Designing a minibinder against a TACK group tyrosine–tRNA ligase

The target is tyrosine–tRNA ligase from the TACK group, possibly just one domain of it.

Target sequence: MIEAKMSKSRPGGAIFIHDSPETIIRKVRGAFCPPREVELNPVMELAKYVVFRDRREPLVVVNRKTGEKLVFNSYSELEDAYVRGRVHPLDLKLTIAEELIRVLEPARRYFLEGAGRRYLEEMREIRITR

Starting binder: QRFGDIVDDSDDDNGTVEVEDDDGPLKLELIREPDPDDPDKVIDRIRLSAPNFEIVYTPIAGKNDKEAKRVMLEGARILGRSLDANRER

Every structure and every verdict on binding here is a computer prediction, with nothing measured.

1. Is binding enhanced by D37E/I78Y? No, it is predicted to be essentially unaltered. On the binder's helix, Y78 rests against the same target residues as isoleucine did, P106, A107 and Y110, so this patch seems to accept either bulky side chain. Loop position 37 makes no lasting contact with either acid. The starting design remains the baseline.

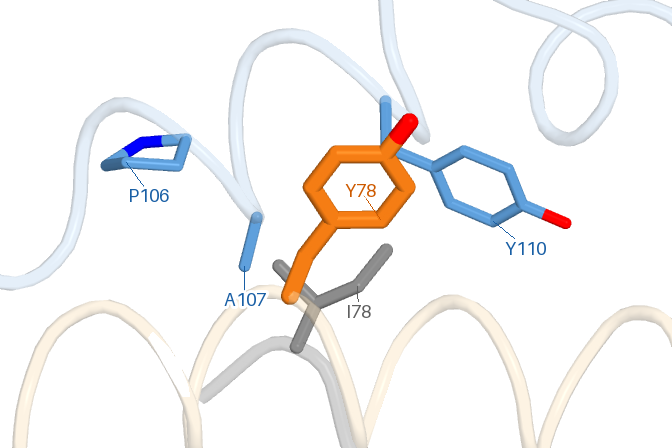
I78Y beside target P106, A107 and Y110, with the old side chain gray, the new one orange and target residues blue. These views use one predicted model apiece and draw its polar contacts as dashes; the discussion ignores those that don't recur across predictions.

2. How would you describe the impact of I60V/D65N/A85R/N86L? Positive, by prediction. The binder shifts, and loop residue R85 takes over from N86 in hydrogen bonding to the backbone of target V50, V51 and R53, while also lying against D54. Arginine's reach and multiple donors plausibly suit this site, despite the target's positive R55 nearby. V60 trades target M123 for R127, and N65 and L86 make no steady contact. No single replacement can be credited, but all four enter the baseline.

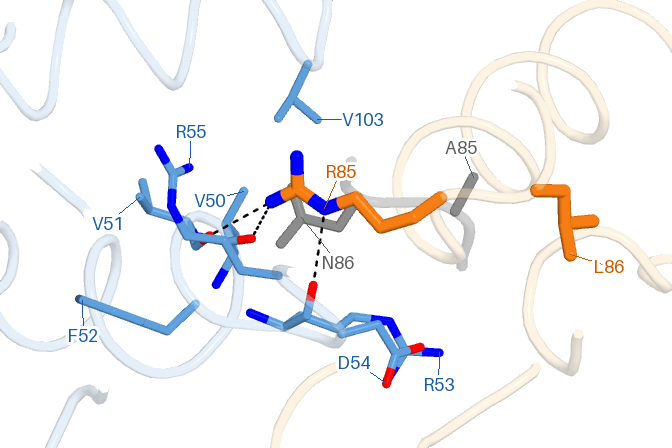
A85R and N86L with target V50 through R55 and V103.

3. Does M72Q/L79Y damage the interface? Yes, predicted binding suffers badly, and the mutant cannot be placed reliably on the target. In the baseline helix, M72 lies against target F111 and Y119, while L79 grazes I17, V103, L104 and A107. A polar glutamine may suit those rings poorly, or tyrosine may crowd the nonpolar patch. Both are dropped.

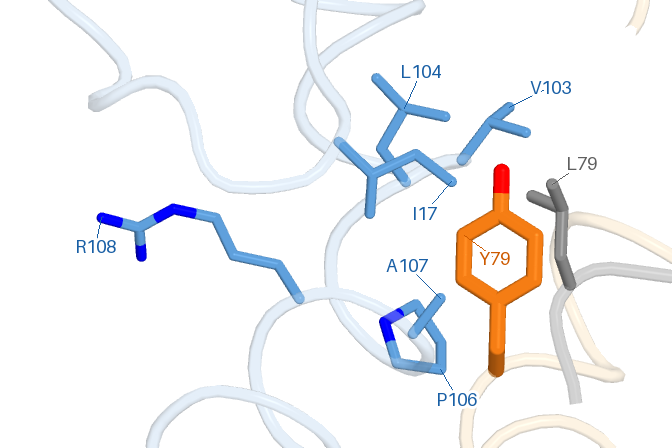
L79Y laid onto the baseline pose, near target I17, V103, L104 and A107.

4. What is the net effect of Y57L? The model shows none to speak of. On the binder's fourth strand, leucine keeps tyrosine's contacts with target I17 and F111 but gives up H18, and binder I46 now reaches I17. Nonpolar bulk appears sufficient here. The baseline keeps Y57.

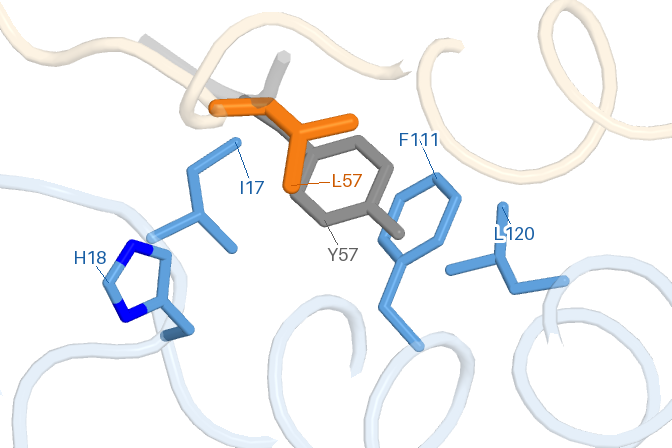
Y57L with target I17, H18, F111 and L120.

5. Does F3Q strengthen binding? No, it is predicted to weaken it. The binder's F3, in a loop, lies against target R53, whereas glutamine finds no steady partner. The salt bridge from binder D21 to R53 also goes, as does the hydrogen bond from the backbone of binder L83. The ring may hold the arginine in place for its other partners, and F3 stays.

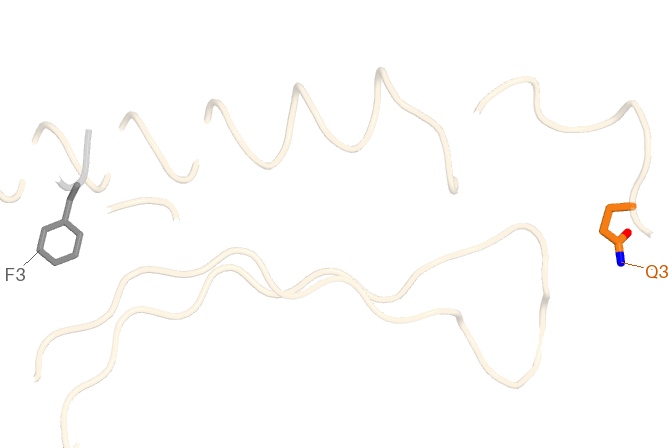
F3Q, with the old binder laid onto the new pose and no target residue close enough to draw.

6. How much does F53I matter to binding? Very little, most likely. At the start of the binder's fourth strand, F53 touches target E45, L46 and V50; isoleucine keeps only L46. A smaller hydrophobic group apparently serves about as well, and the baseline is unchanged.

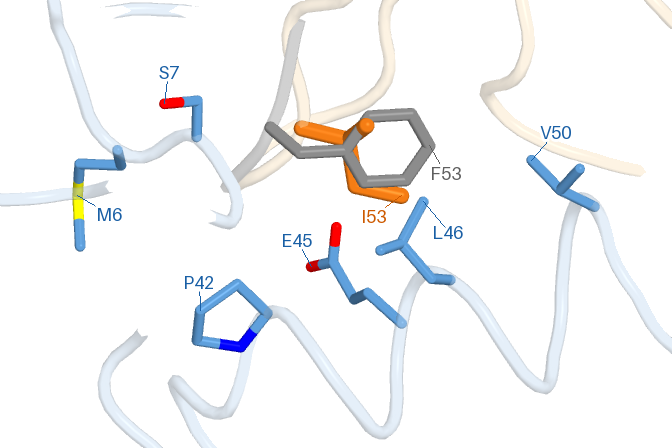
F53I near target P42, E45, L46 and V50.

7. Does N52L/V56I harm the interface? No, predicted binding benefits. Loop residue L52 gives up asparagine's side-chain hydrogen bond to target E45, but stays against L40, P42 and E45, adds N41, and pairs its backbone with M6. Binder E54 also pairs with M6. I56 keeps its backbone bonds to target I15 and I17 and extends its side-chain contacts from F16 to K8 and A14. The extra nonpolar surface may help seat the strand against the target's loop. The pair is carried forward.

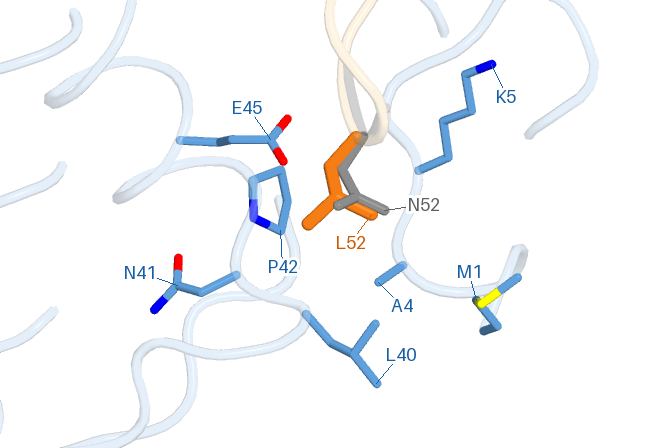
N52L among target K5, L40, N41, P42 and E45.

8. What does P25K/D38N do to binding overall? Next to nothing, as computed. Loop residue K25 leans on target Y49 as proline did, perhaps through its hydrocarbon stem, and position 38 stays out of contact. The bridge from binder D21 to target R53 disappears at no evident cost. Neither replacement is kept.

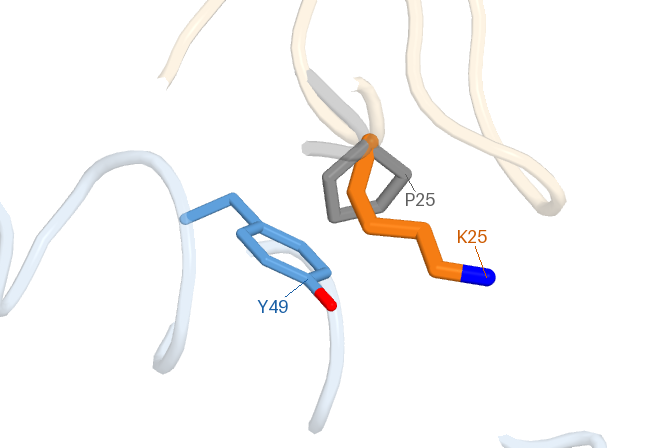
P25K beside target Y49.

9. Is binding improved by F3L/L26R/L52V/E67V? No, it is predicted to fall sharply, with no dependable pose found. Three contacting loop residues change at once: F3 on target R53, L26 on Y49, and L52 on L40, N41, P42 and E45. Helix residue E67 only brushed target Y119. Losing a ring, adding a charge and shortening a side chain could each hurt, and the causes cannot be separated. The baseline stands.

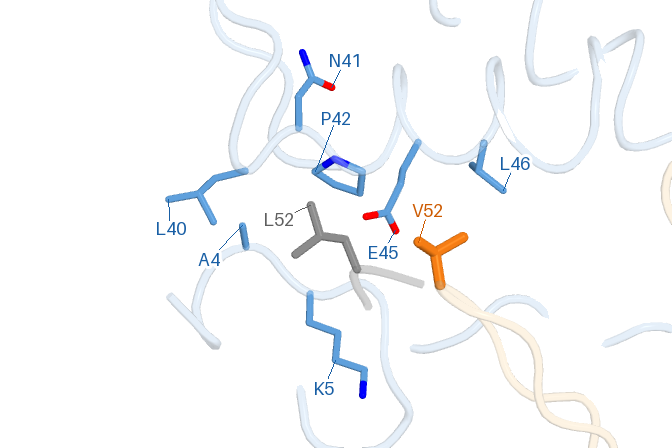
L52V laid onto the baseline pose, near target L40, N41, P42 and E45.

10. How would you judge the impact of L52N/E54P/I56V/R85A? Negative, according to the model. Three earlier replacements are undone, and the binder shifts. Proline has no backbone NH to donate, which may explain why P54 loses the pairing with target M6 and I15 and lies on P42 and L46 instead. N52 and V56 lose their backbone pairing too, and A85 forms none of arginine's hydrogen bonds. The mutant is set aside.

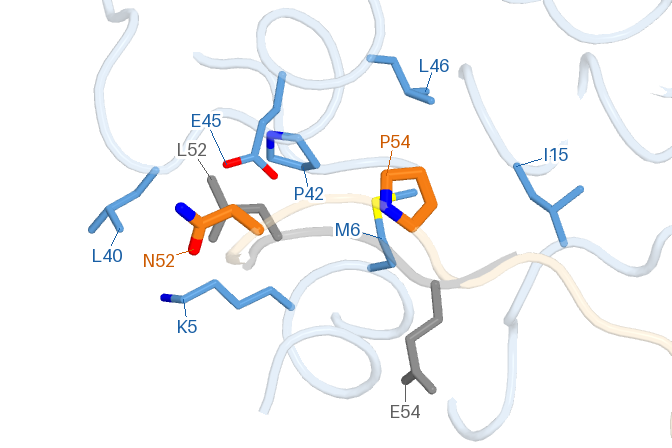
L52N and E54P near target M6, I15, L40, P42, E45 and L46.

11. Does P25K/I46L weaken the interface? No, binding is expected to hold about level. K25 again rests on target Y49. On the binder's third strand, L46 keeps target F111 and adds I17, so these similar nonpolar side chains look interchangeable here. The baseline does not change.

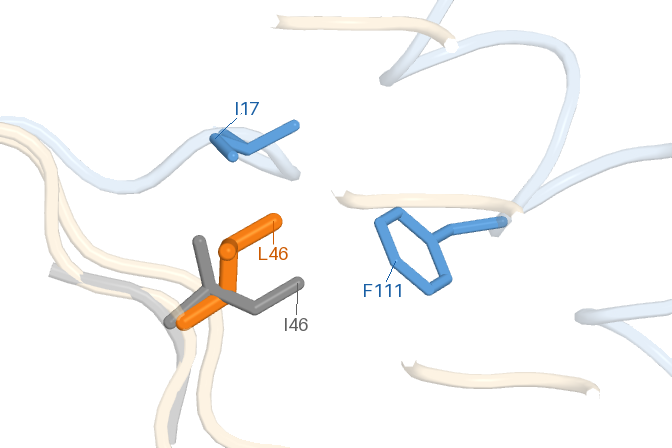
I46L with target I17 and F111.

12. What is the net result of F3Y/F53Y? A predicted loss in binding. Binder Y3 still lies on target R53. Binder Y53 keeps target L46 but leaves V50 for I15 and P42, and neighbouring L52 loses its backbone bond to target M6. The hydroxyl may sit poorly in this largely nonpolar site, though Y3 could share the blame. Both phenylalanines stay.

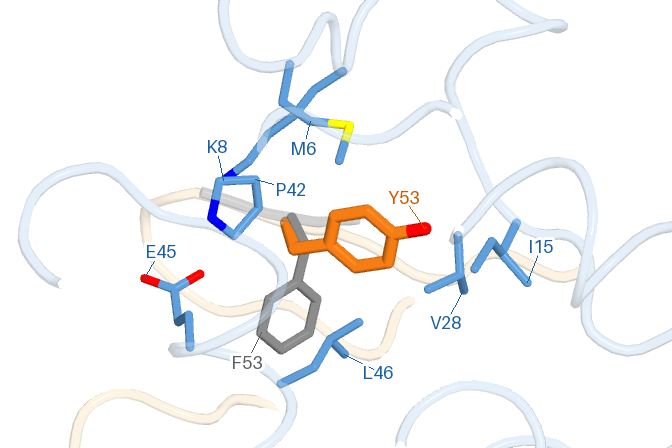
F53Y among target M6, I15, P42, E45 and L46.

13. Is binding enhanced by P51D/L52F/E67D/D84R? No, the prediction is that it diminishes. Loop residue D51 puts a negative charge beside target E45, where proline simply rested. On the helix, R84 gives up aspartate's salt bridge to target R53 and only skims D54. F52 keeps most of leucine's contacts, and D67 has none that last. The charge changes are plausible culprits, but neither is tested alone. All four are discarded.

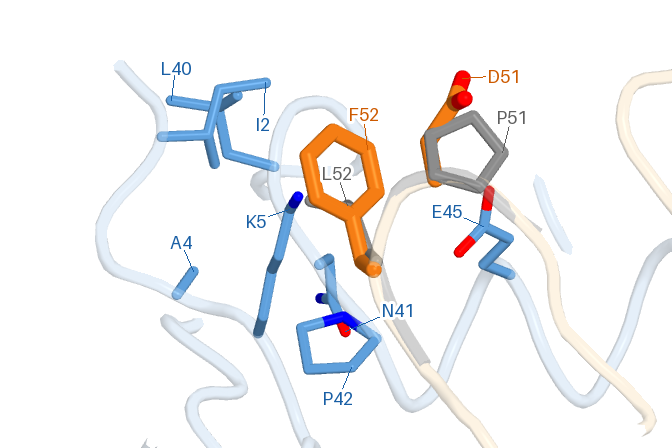
L52F and P51D near target L40, N41, P42 and E45.

14. How would you describe the effect of P51E/L83Y? Strongly negative, by prediction. An acid again sits next to target E45, inviting repulsion. Helix residue Y83 lies against target R53, but loses leucine's backbone bond to it and the contact with V103. Binder L52 and E54 also come unpaired from target M6. Either replacement could be responsible, and neither is kept.

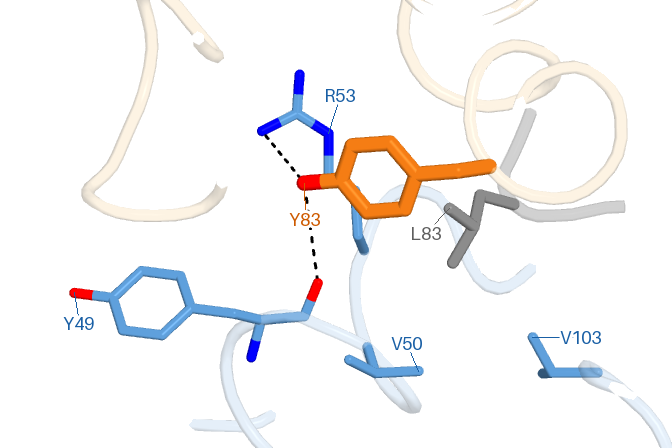
L83Y with target Y49, V50, R53 and V103.

15. Does F53K damage the interface? Yes, modelled binding suffers greatly. Lysine leaves the site that phenylalanine occupied against target L46 and V50, and only brushes G12 and E45. The binder shifts, and its L52 loses the bond to target M6. Since isoleucine is tolerated, the likely problem is a charge in a nonpolar site, even with an acid nearby. F53 remains.

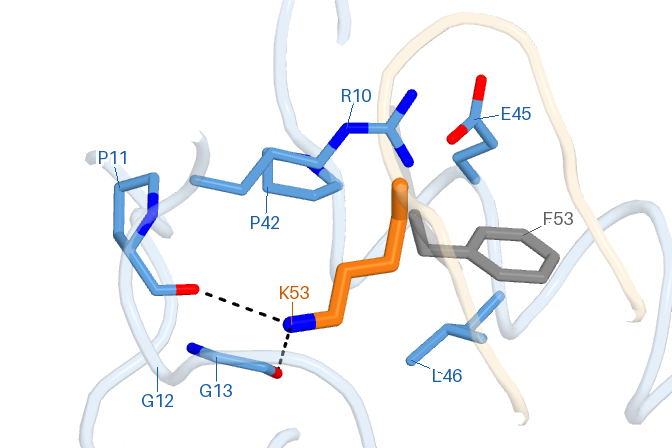
F53K near target G12, P42, E45 and L46.

16. What is the net effect of P59R? A predicted gain in binding. Proline, on the binder's fourth strand, had no steady target contact. Arginine hydrogen bonds to the backbone of target G116 and lies along L120, so both its polar tip and its long stem appear useful. This lone replacement joins the baseline.

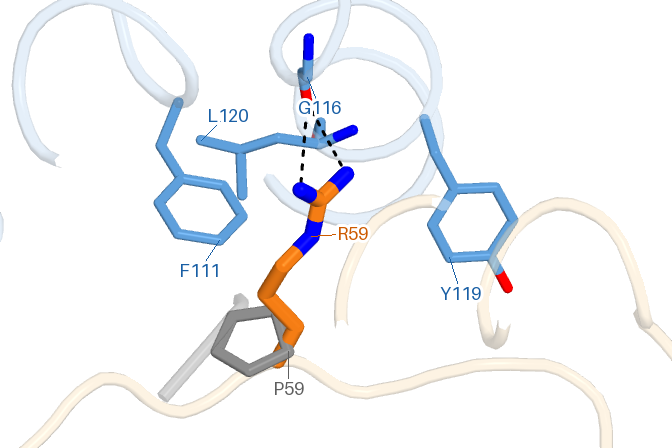
P59R with target F111, G116, Y119 and L120.

17. Does G75I/E88L strengthen binding? No, it is expected to weaken it. In the helix, I75 presses on target Y110 and F111, which glycine only grazed. Yet binder I46 loses F111, and binder R59 loses G116 and L120, suggesting that the added bulk pushes neighbours away. Loop residue L88 also forfeits glutamate's salt bridge to target R109. The baseline is retained.

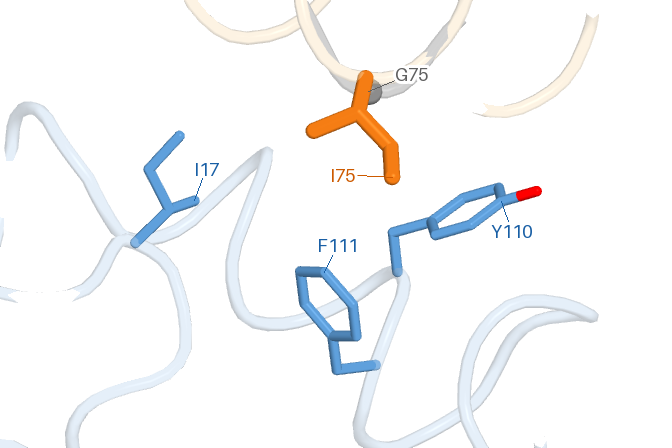
G75I with target I17, Y110 and F111.

18. How would you rate the impact of G75L/E88A? Heavily negative, as computed. L75 meets target F111, while binder I46 loses both I17 and F111. A88 cannot bridge to target R109. Both mutants with bulk at 75 also remove this salt bridge, so crowding and lost charge pairing cannot be told apart. These replacements are dropped.

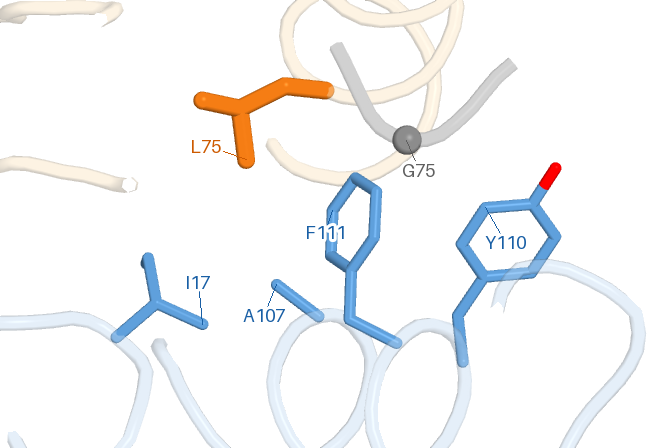
G75L with target I17, A107, Y110 and F111.

The best design is mutant 16, carrying N52L/V56I/P59R/I60V/D65N/A85R/N86L. It has a confidently modelled interface and is predicted to bind far better than the start.

Final binder: QRFGDIVDDSDDDNGTVEVEDDDGPLKLELIREPDPDDPDKVIDRIRLSAPLFEIIYTRVAGKNNKEAKRVMLEGARILGRSLDRLRER

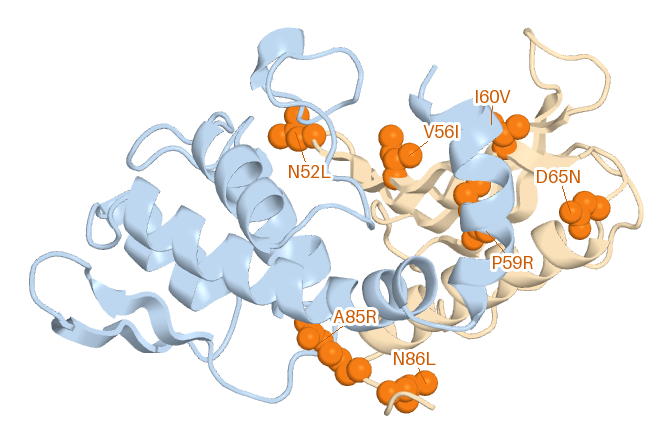
The final complex, with the target pale blue, the binder pale orange and the side chains that differ from the start as orange spheres.

What, then, does this target want from a binder? The predictions favor a strand whose backbone pairs with target M6, I15 and I17, supported by nonpolar side chains: leucine at 52, phenylalanine or isoleucine at 53, isoleucine at 55 and 56, and tyrosine or leucine at 57. They favor arginine at 59 and, with less direct evidence, at 85, each reaching the target's backbone. Along the helix, they favor keeping M72, a bulky residue at 78, L79 and L83 toward the target surface from V103 to F111. They also favor a ring at binder position 3 against target R53, with acids at 84 and 88 facing target R53 and R109.

The clearest things to avoid, by prediction, are lysine at binder position 53 and glutamine at 3. Acids at 51, proline at 54 and bulk at 75 also look unfavorable, though each is seen only alongside other replacements.